The target is an ArnR1-like winged helix-turn-helix domain-containing protein.

Target sequence: MDWDKYGFVSASKYRKKVVLALQKKPKTPKEIEEEVGYHLSHVSNTLGELSDEGIVRCLTEKRSKGRVYGLTKLGEEIAQQLVK

Starting nanobody, numbered sequentially rather than by an antibody scheme: QVQLVESGGGSVQAGGSLRLSCAASGKISDDYIYGWFRQAPGKEREGVAALLSWSGSTYYADSVKGRFTVSLDNAKNTVYLQMNSLKPEDTALYYCAADDTRRNGGSGLDDAEYWGQGTQVTVSA

Predicted structure:
């Protein structure tokens, strides 16, 4: 477990909810917005932060409309720790 | 150090099925994402499906949902793409891709580290 990255996620309500939303399956920013209720620009910005830290990954081409994101293995480990 | 080799392409009539294989050589960690991409003449390469090896989670492009299935045989280090109910618009060169998610999280899977040579799928009306 990378506890520094866990701390990065757990320090933000937005990062926590986005990570947990992706735990069941990969999703677009719009699908995440519909689930967690945050503004789409916040969801997209949060996905960028998580991607930069290796917690999520875009599973489509980077220029695709409706990018789909999933948890990396690190992201899955963090999500599992968050729900304990 | 990883090589990906696709096979199983060919020509079929609309409504037919094909199964593509992507055999991986070398050591692949359980941190890998596998992806299938395709590129039709005159079009940009597009993502078709992905599989996250640690969770078994999958993603499919809307254009192929319900018709294509991606799967992994860990014992053979082989990723499959089962393509059913094929349409002429599925005609493309199909590529397998693999990437270690710990390497770089900032780009889409189209920036994957390893790619196969591609296998042609042609669907006639």
């Amino acid at each position: 477990m990378d506890w520094d990255k866990y701390g990065f996620v757990s320090a933000s309500k937005y990062r926590k909810k986005v990570v947990l939303a992706l735990q069941k399956k990969p999703k677009t920013p719009k699908e995440i917005e519909e689930e967690v209720g945050y503004h789409l620009s916040h969801v997209s910005n949060t996905l960028g932060e998580l991607s930069d830290e290796g917690i999520v990954r875009c599973l489509t081409e980077k220029r695709s409309k409706g990018r789909v994101y999933g948890l990396t293995k690190l992201g899955e480990e963090i999500a599992q720790q968050l729900v304990k | 150090q990883v090589q990906l080799v696709e096979s199983g392409g060919g020509s079929v009539q609309a409504g037919g099925s094909l199964r593509l294989s992507c055999a991986a050589s070398g050591k692949i960690s359980d941190d890998y994402i596998y992806g299938w991409f395709r590129q039709a003449p005159g079009k940009e390469r597009e993502g078709v499906a992905a599989l996250l090896s640690w969770s078994g989670s999958t993603y499919y492009a809307d254009s192929v949902k319900g018709r294509f299935t991606v799967s992994l045989d860990n014992a053979k280090n082989t990723v499959y793409l089962q393509m059913n109910s094929l349409k002429p618009e599925d005609t493309a060169l199909y590529y397998c891709a693999a990437d270690d998610t710990r390497r770089n999280g900032g780009s889409g899977l189209d920036d994957a580290e390893y790619w196969g040579q591609g296998t042609q799928v042609t669907v006639s009306a």

All structures and binding effects here are a prediction model's estimates, and none has been measured.

D31→E, in CDR1, leaves predicted binding about the same. The aspartate forms a salt bridge with target K73, whereas the longer glutamate only rests against it. The neighboring binder D30 also pairs with that lysine, which may make the bridge from position 31 dispensable. The starting design remains the template.

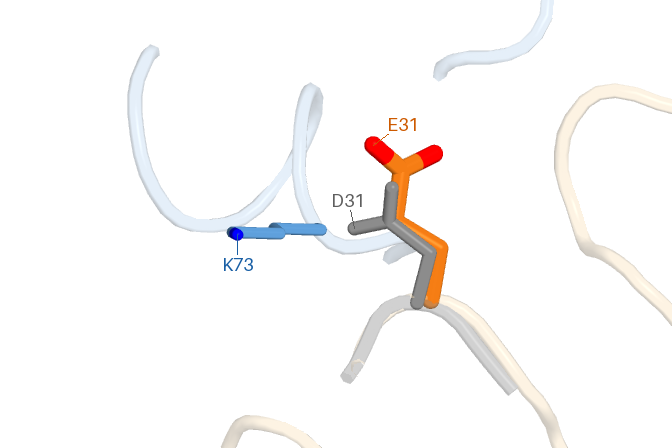
D31→E beside target K73, with the old side chain gray, the new one orange and target residues blue. Only one of the repeated predictions is pictured each time, with dashes for its possible hydrogen bonds; the discussion ignores those that don't recur across predictions.

I33→F, also in CDR1, makes no appreciable difference in silico. Phenylalanine keeps the isoleucine's contacts with target R57 and L59 and extends to T72. There seems to be room for a ring but little reward for it, so I33 stays.

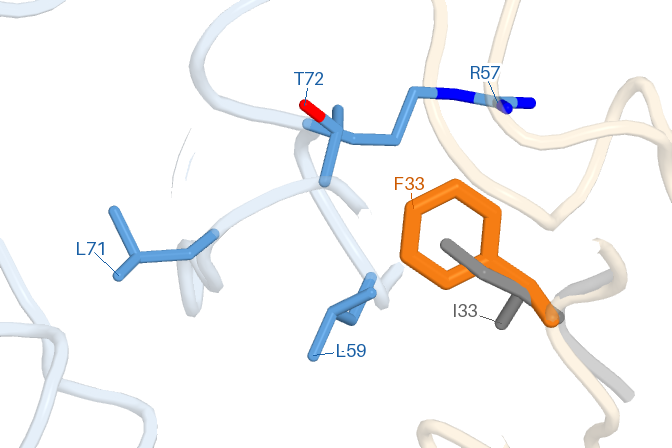
I33→F with target R57, L59, L71 and T72.

Y59→L in CDR2 and L109→K in CDR3 together give a far poorer predicted binder, which the model cannot place reliably. In the template, binder Y59 lies against target T60 and V68, while binder L109 covers target L59 and makes backbone hydrogen bonds with C58 and T60. Putting a charge on that hydrophobic contact could be costly, but so could losing the ring. Neither edit is kept.

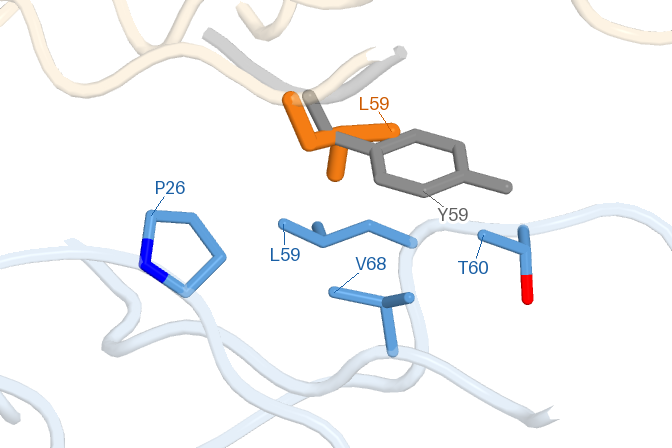
Y59→L with target P26, L59, T60 and V68.

T101→M, in CDR3, is a predicted loss. Methionine retains the threonine's contact with target T72 and reaches R57, but binder G108 loses its backbone hydrogen bond to R57, and the bond to target S51 passes from binder G105 to G106. The longer side chain may displace the loop, and it is dropped.

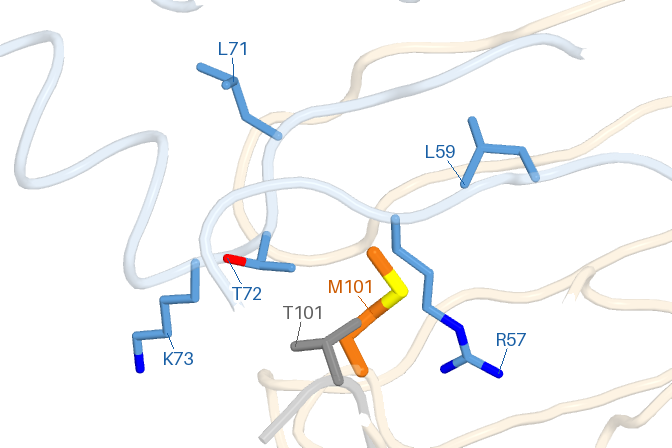
T101→M with target R57, L59, L71, T72 and K73.

With W54→Y in CDR2, the modelled interface improves. Tryptophan lies across target T72, K73 and E76. Tyrosine preserves that coverage, touches L71 as well and hydrogen-bonds to its backbone, plausibly anchoring the ring. Binder A50, S55 and Y59 also pick up contacts. G105 and G108 lose backbone bonds here too, so those bonds alone are a poor guide to the outcome. This variant becomes the template.

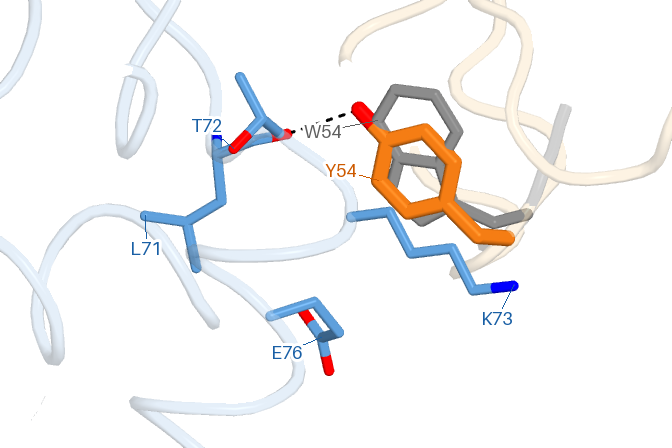
W54→Y with target L71, T72, K73 and E76.

G106→S, in CDR3, is neutral in the prediction. The glycine only grazes target S51, and the serine finds no lasting partner. Binder G108 regains its bond to target R57 and binder R103 moves away from that like charge, without net benefit. The template keeps G106.

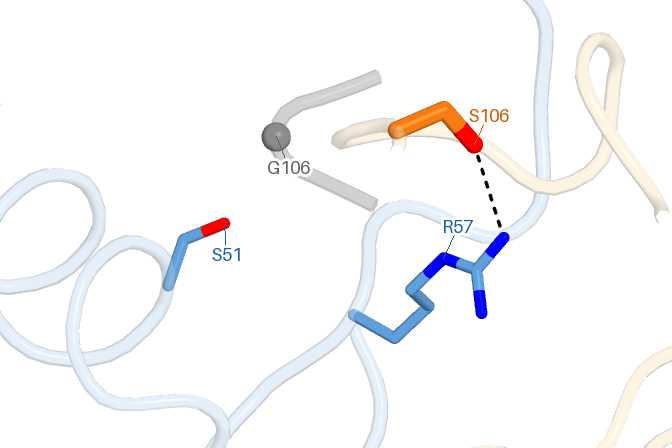
G106→S with target S51 and R57.

G108→K, further along CDR3, performs on a par with the template in silico. Where glycine skims target R57, C58 and T60, lysine settles against C58 but brings its positive charge near target R67. Contact and repulsion may cancel, and the edit is not adopted.

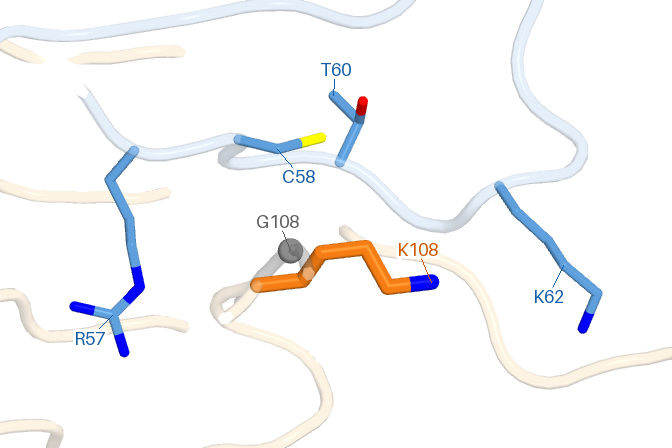
G108→K with target R57, C58, T60 and K62.

The CDR2 pair S57→T and Y59→V underperforms in silico. Threonine touches target P26 just as serine does. Valine keeps the tyrosine's contacts with target P26 and V68 but no longer reaches T60, and binder A50 and S55 lose their contacts. The shortened side chain at 59 is the likelier cause, though it is not tested alone. Both edits are discarded.

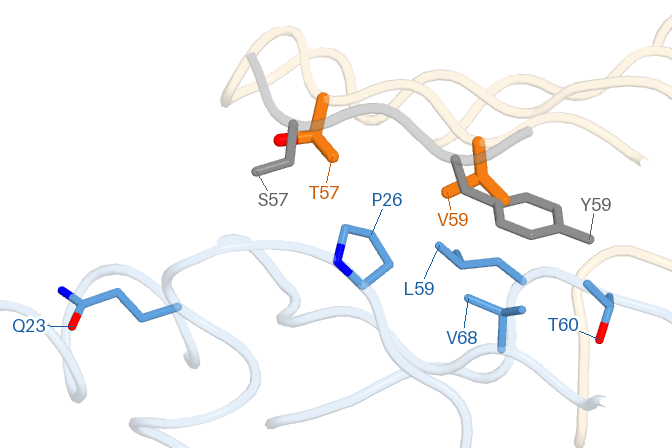
S57→T and Y59→V with target Q23, P26, L59, T60 and V68.

Combining D31→E with Y54→D produces a predicted loss. Glutamate trades the salt bridge with target K73 for a hydrogen bond to its backbone. Aspartate at 54 touches only K73, giving up the tyrosine's hold on target L71, T72 and E76, and binder L109 loses its backbone bond to target C58. Since D31→E alone was neutral on the earlier template, losing the ring is the probable cause. The template is unchanged.

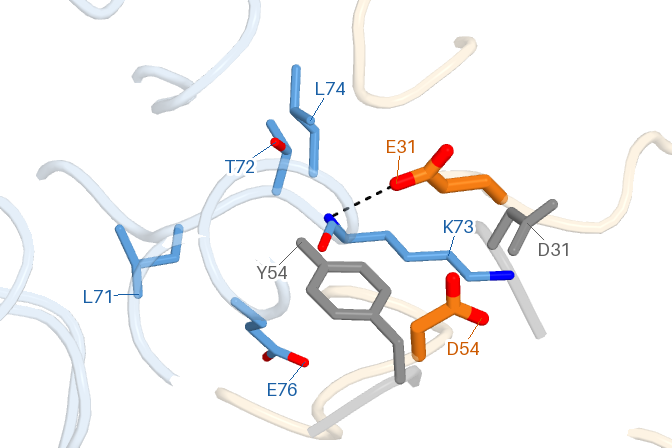
D31→E and Y54→D with target L71, T72, K73, L74 and E76.

S57→L in CDR2 with S107→Y in CDR3 makes a better predicted binder. Serine 57 touches only target P26, whereas leucine also spans K24 and K25, whose long aliphatic stems can suit a nonpolar neighbor. Tyrosine 107 keeps the serine's backbone hydrogen bond to target R57, and binder D99 now leans on that arginine. The contacts point toward the leucine, but the edits are not separated, and both enter the template.

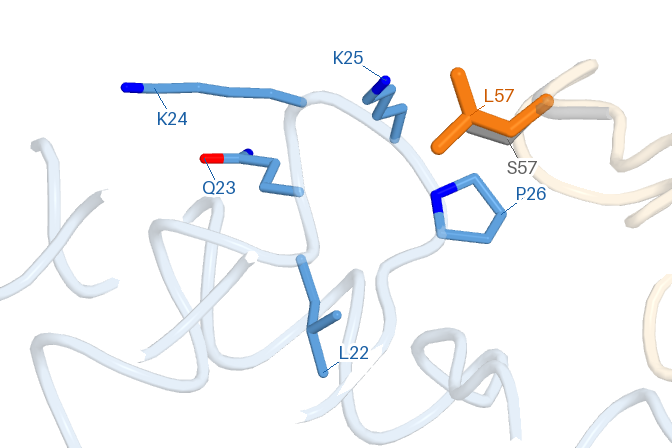
S57→L with target L22, Q23, K24, K25 and P26.

When Y54→W is paired with G105→N in CDR3, the modelled interface deteriorates sharply. Tryptophan stays on target T72 and K73 but forfeits the L71 contact and hydrogen bond, in keeping with the earlier preference for tyrosine. Glycine 105 brushes target S51 and D52, while asparagine has no stable contact and may restrict the loop's backbone. Either edit could contribute, and neither is retained.

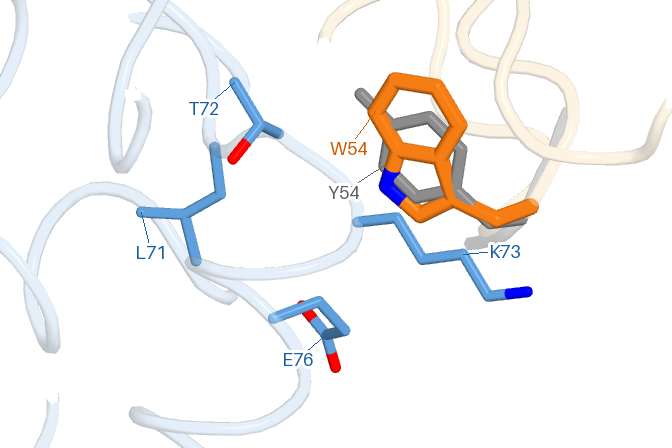
Y54→W with target L71, T72, K73 and E76.

L57→F and T58→W, adjacent in CDR2, bring a large predicted loss. Phenylalanine adds target Q23 to the leucine's K24, K25 and P26, while position 58 hardly meets P26 with either side chain. Binder Y59 loses target P26, and binder D31 loses K73. The added bulk may shift the nanobody, though these contacts do not fully explain so large a drop. The template stands.

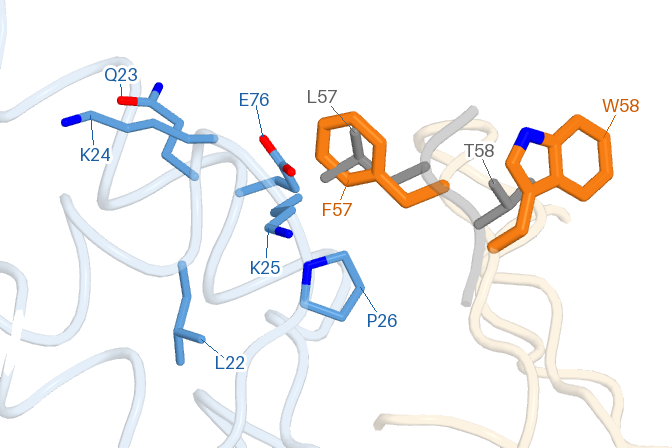
L57→F and T58→W with target L22, Q23, K24, K25, P26 and E76.

Y54→D with D110→F in CDR3 underperforms badly in silico, leaving no trustworthy bound arrangement. The edits remove the ring anchored at target L71 and replace the aspartate beside target E61 with a bulky hydrophobe. New contacts cannot be read, so the loss cannot be apportioned, and both are rejected.

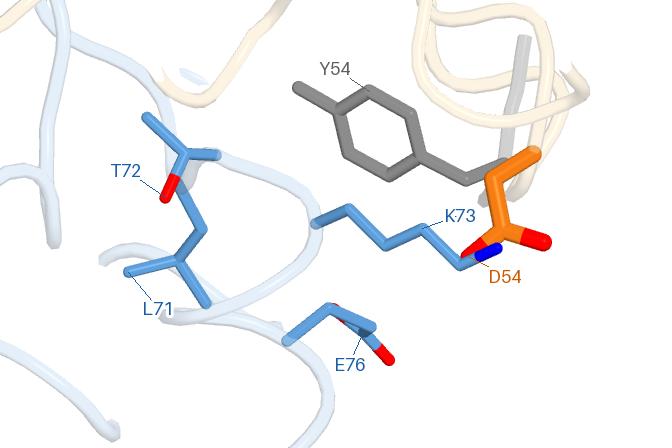
Y54→D laid onto the template's pose, with target L71, T72, K73 and E76.

G108→S is a predicted gain. Serine turns the glycine's glancing approach into a steady contact with target C58. Binder D111 gains a salt bridge to target K62 and binder Y54 returns to E76, although backbone bonds from binder E46 and G106 disappear. Lysine also reached C58 without benefit, so the advantage may lie in doing so with a small, uncharged side chain. S108 joins the template.

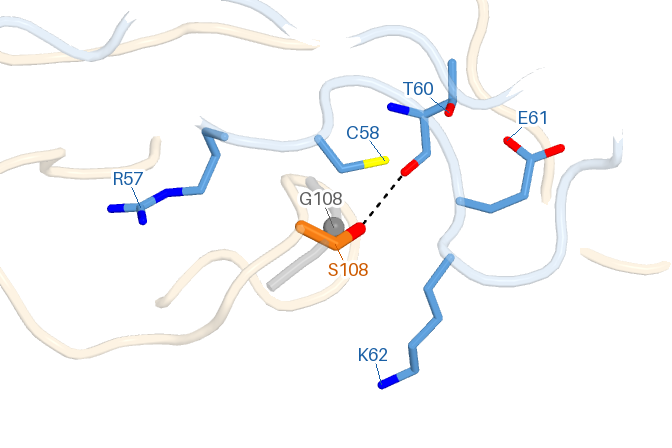
G108→S with target R57, C58, T60, E61 and K62.

Y59→R with S108→A leaves the modelled interface about as good as before. Arginine keeps the tyrosine's contacts with target T60 and V68 and exchanges P26 for target L59. Alanine holds C58 and also touches E61 and K62. Reach may matter more than aromaticity at binder position 59, and the hydroxyl at 108 may be optional, unless the edits offset each other. The template keeps Y59 and S108.

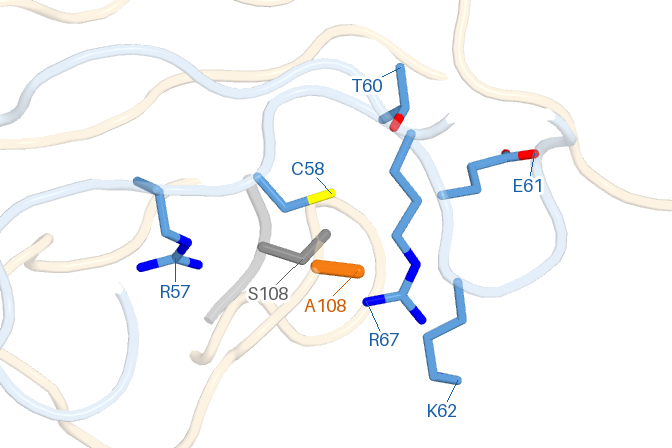
S108→A with target R57, C58, T60, E61, K62 and R67.

The variant carrying D31→S and T101→S outperforms the template in silico. Serine 31 touches target K73 as the aspartate does, which by now makes no salt bridge. Serine 101 retains the threonine's T72 contact and its bond to the K73 backbone, and adds a backbone hydrogen bond to target R57. Binder R103 also bonds to R57 through its backbone, and binder R102 pairs with target E77. Removing a methyl group may let CDR3 sit closer, but credit belongs to the pair, and both are carried forward.

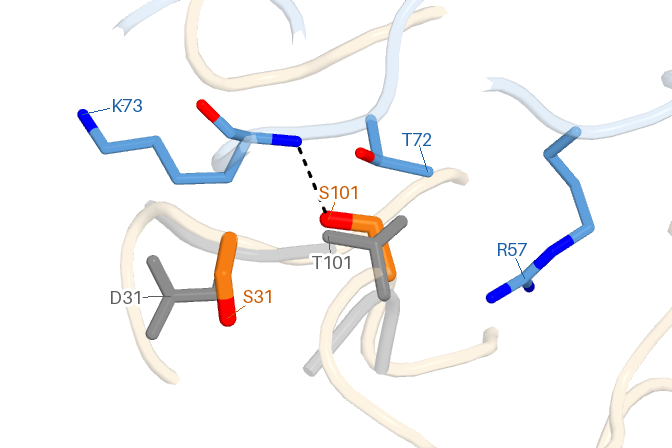
D31→S and T101→S with target R57, T72 and K73.

L57→S with S101→V is a much poorer predicted binder, with no dependable placement on the target. Serine removes the leucine that spans target K24 to P26, while valine puts a branched, nonpolar group where S101 hydrogen-bonds near target R57 and K73. Earlier templates tolerated serine at 57, which casts some suspicion on the valine. Neither edit is taken up.

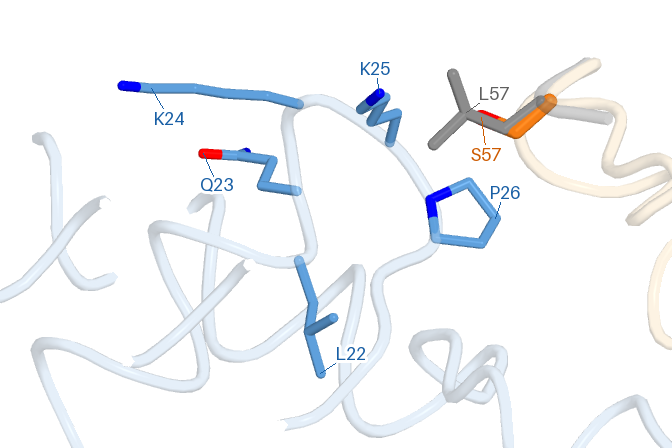
L57→S laid onto the template's pose, with target L22, Q23, K24, K25 and P26.

D100→W and R103→E, both in CDR3, cause a severe predicted loss, and the model finds no convincing complex. Binder D100 scarcely contacts target R57, and R103 bonds to it through the backbone, so direct side-chain contacts do not explain the result. Added bulk and a reversed charge may upset the loop's own shape. Both edits are dropped.

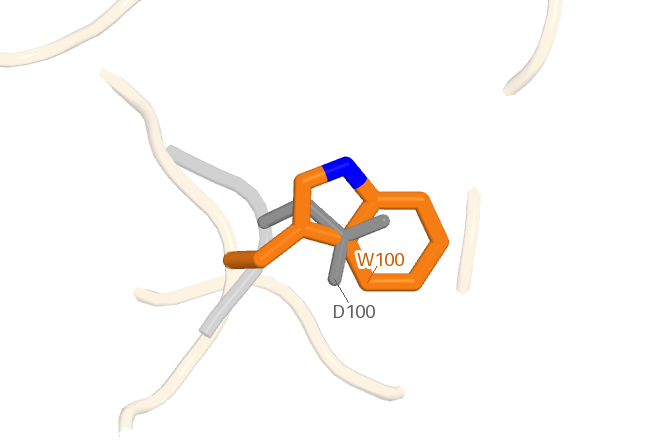
D100→W laid onto the template's pose, with no target residue near enough to be drawn.

The best design carries D31→S, W54→Y, S57→L, T101→S, S107→Y and G108→S. It is a far better predicted binder than the start, and its interface is modelled with confidence.

Final sequence: QVQLVESGGGSVQAGGSLRLSCAASGKISDSYIYGWFRQAPGKEREGVAALLSYSGLTYYADSVKGRFTVSLDNAKNTVYLQMNSLKPEDTALYYCAADDSRRNGGYSLDDAEYWGQGTQVTVSA

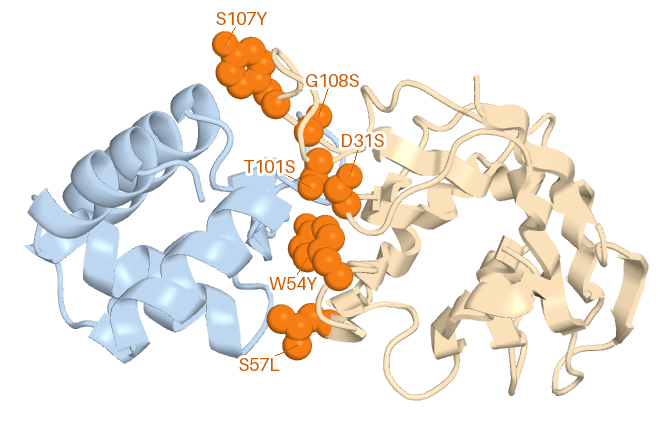
The final complex, with the target pale blue, the binder pale orange and side chains that differ from the start as orange spheres.

Against this target, the predictions favor tyrosine at binder 54, covering target T72, K73 and E76 and bonding to the L71 backbone. Leucine at binder 57 suits the target's K24 to P26 stretch, and binder 59 appears to need a side chain long enough to reach target T60. Target L59 is surrounded by nonpolar binder residues I33, A50, L52 and L109, the last also bonding to the C58 backbone. Small residues are favored at binder 101 and 108, where CDR3 runs past target R57 and C58. Salt bridges complete the modelled interface: binder D30 to target K73, D99 to R57, R102 to E77, and D110 and D111 to K62.

The predictions disfavor tryptophan or aspartate at binder 54 and methionine at 101. On the weaker evidence of paired edits, they also argue against shortening 59, valine at 101, a charge at 109, large rings at 57, 58, 100 or 110, and altering G105 or R103, even where the original side chain makes little contact.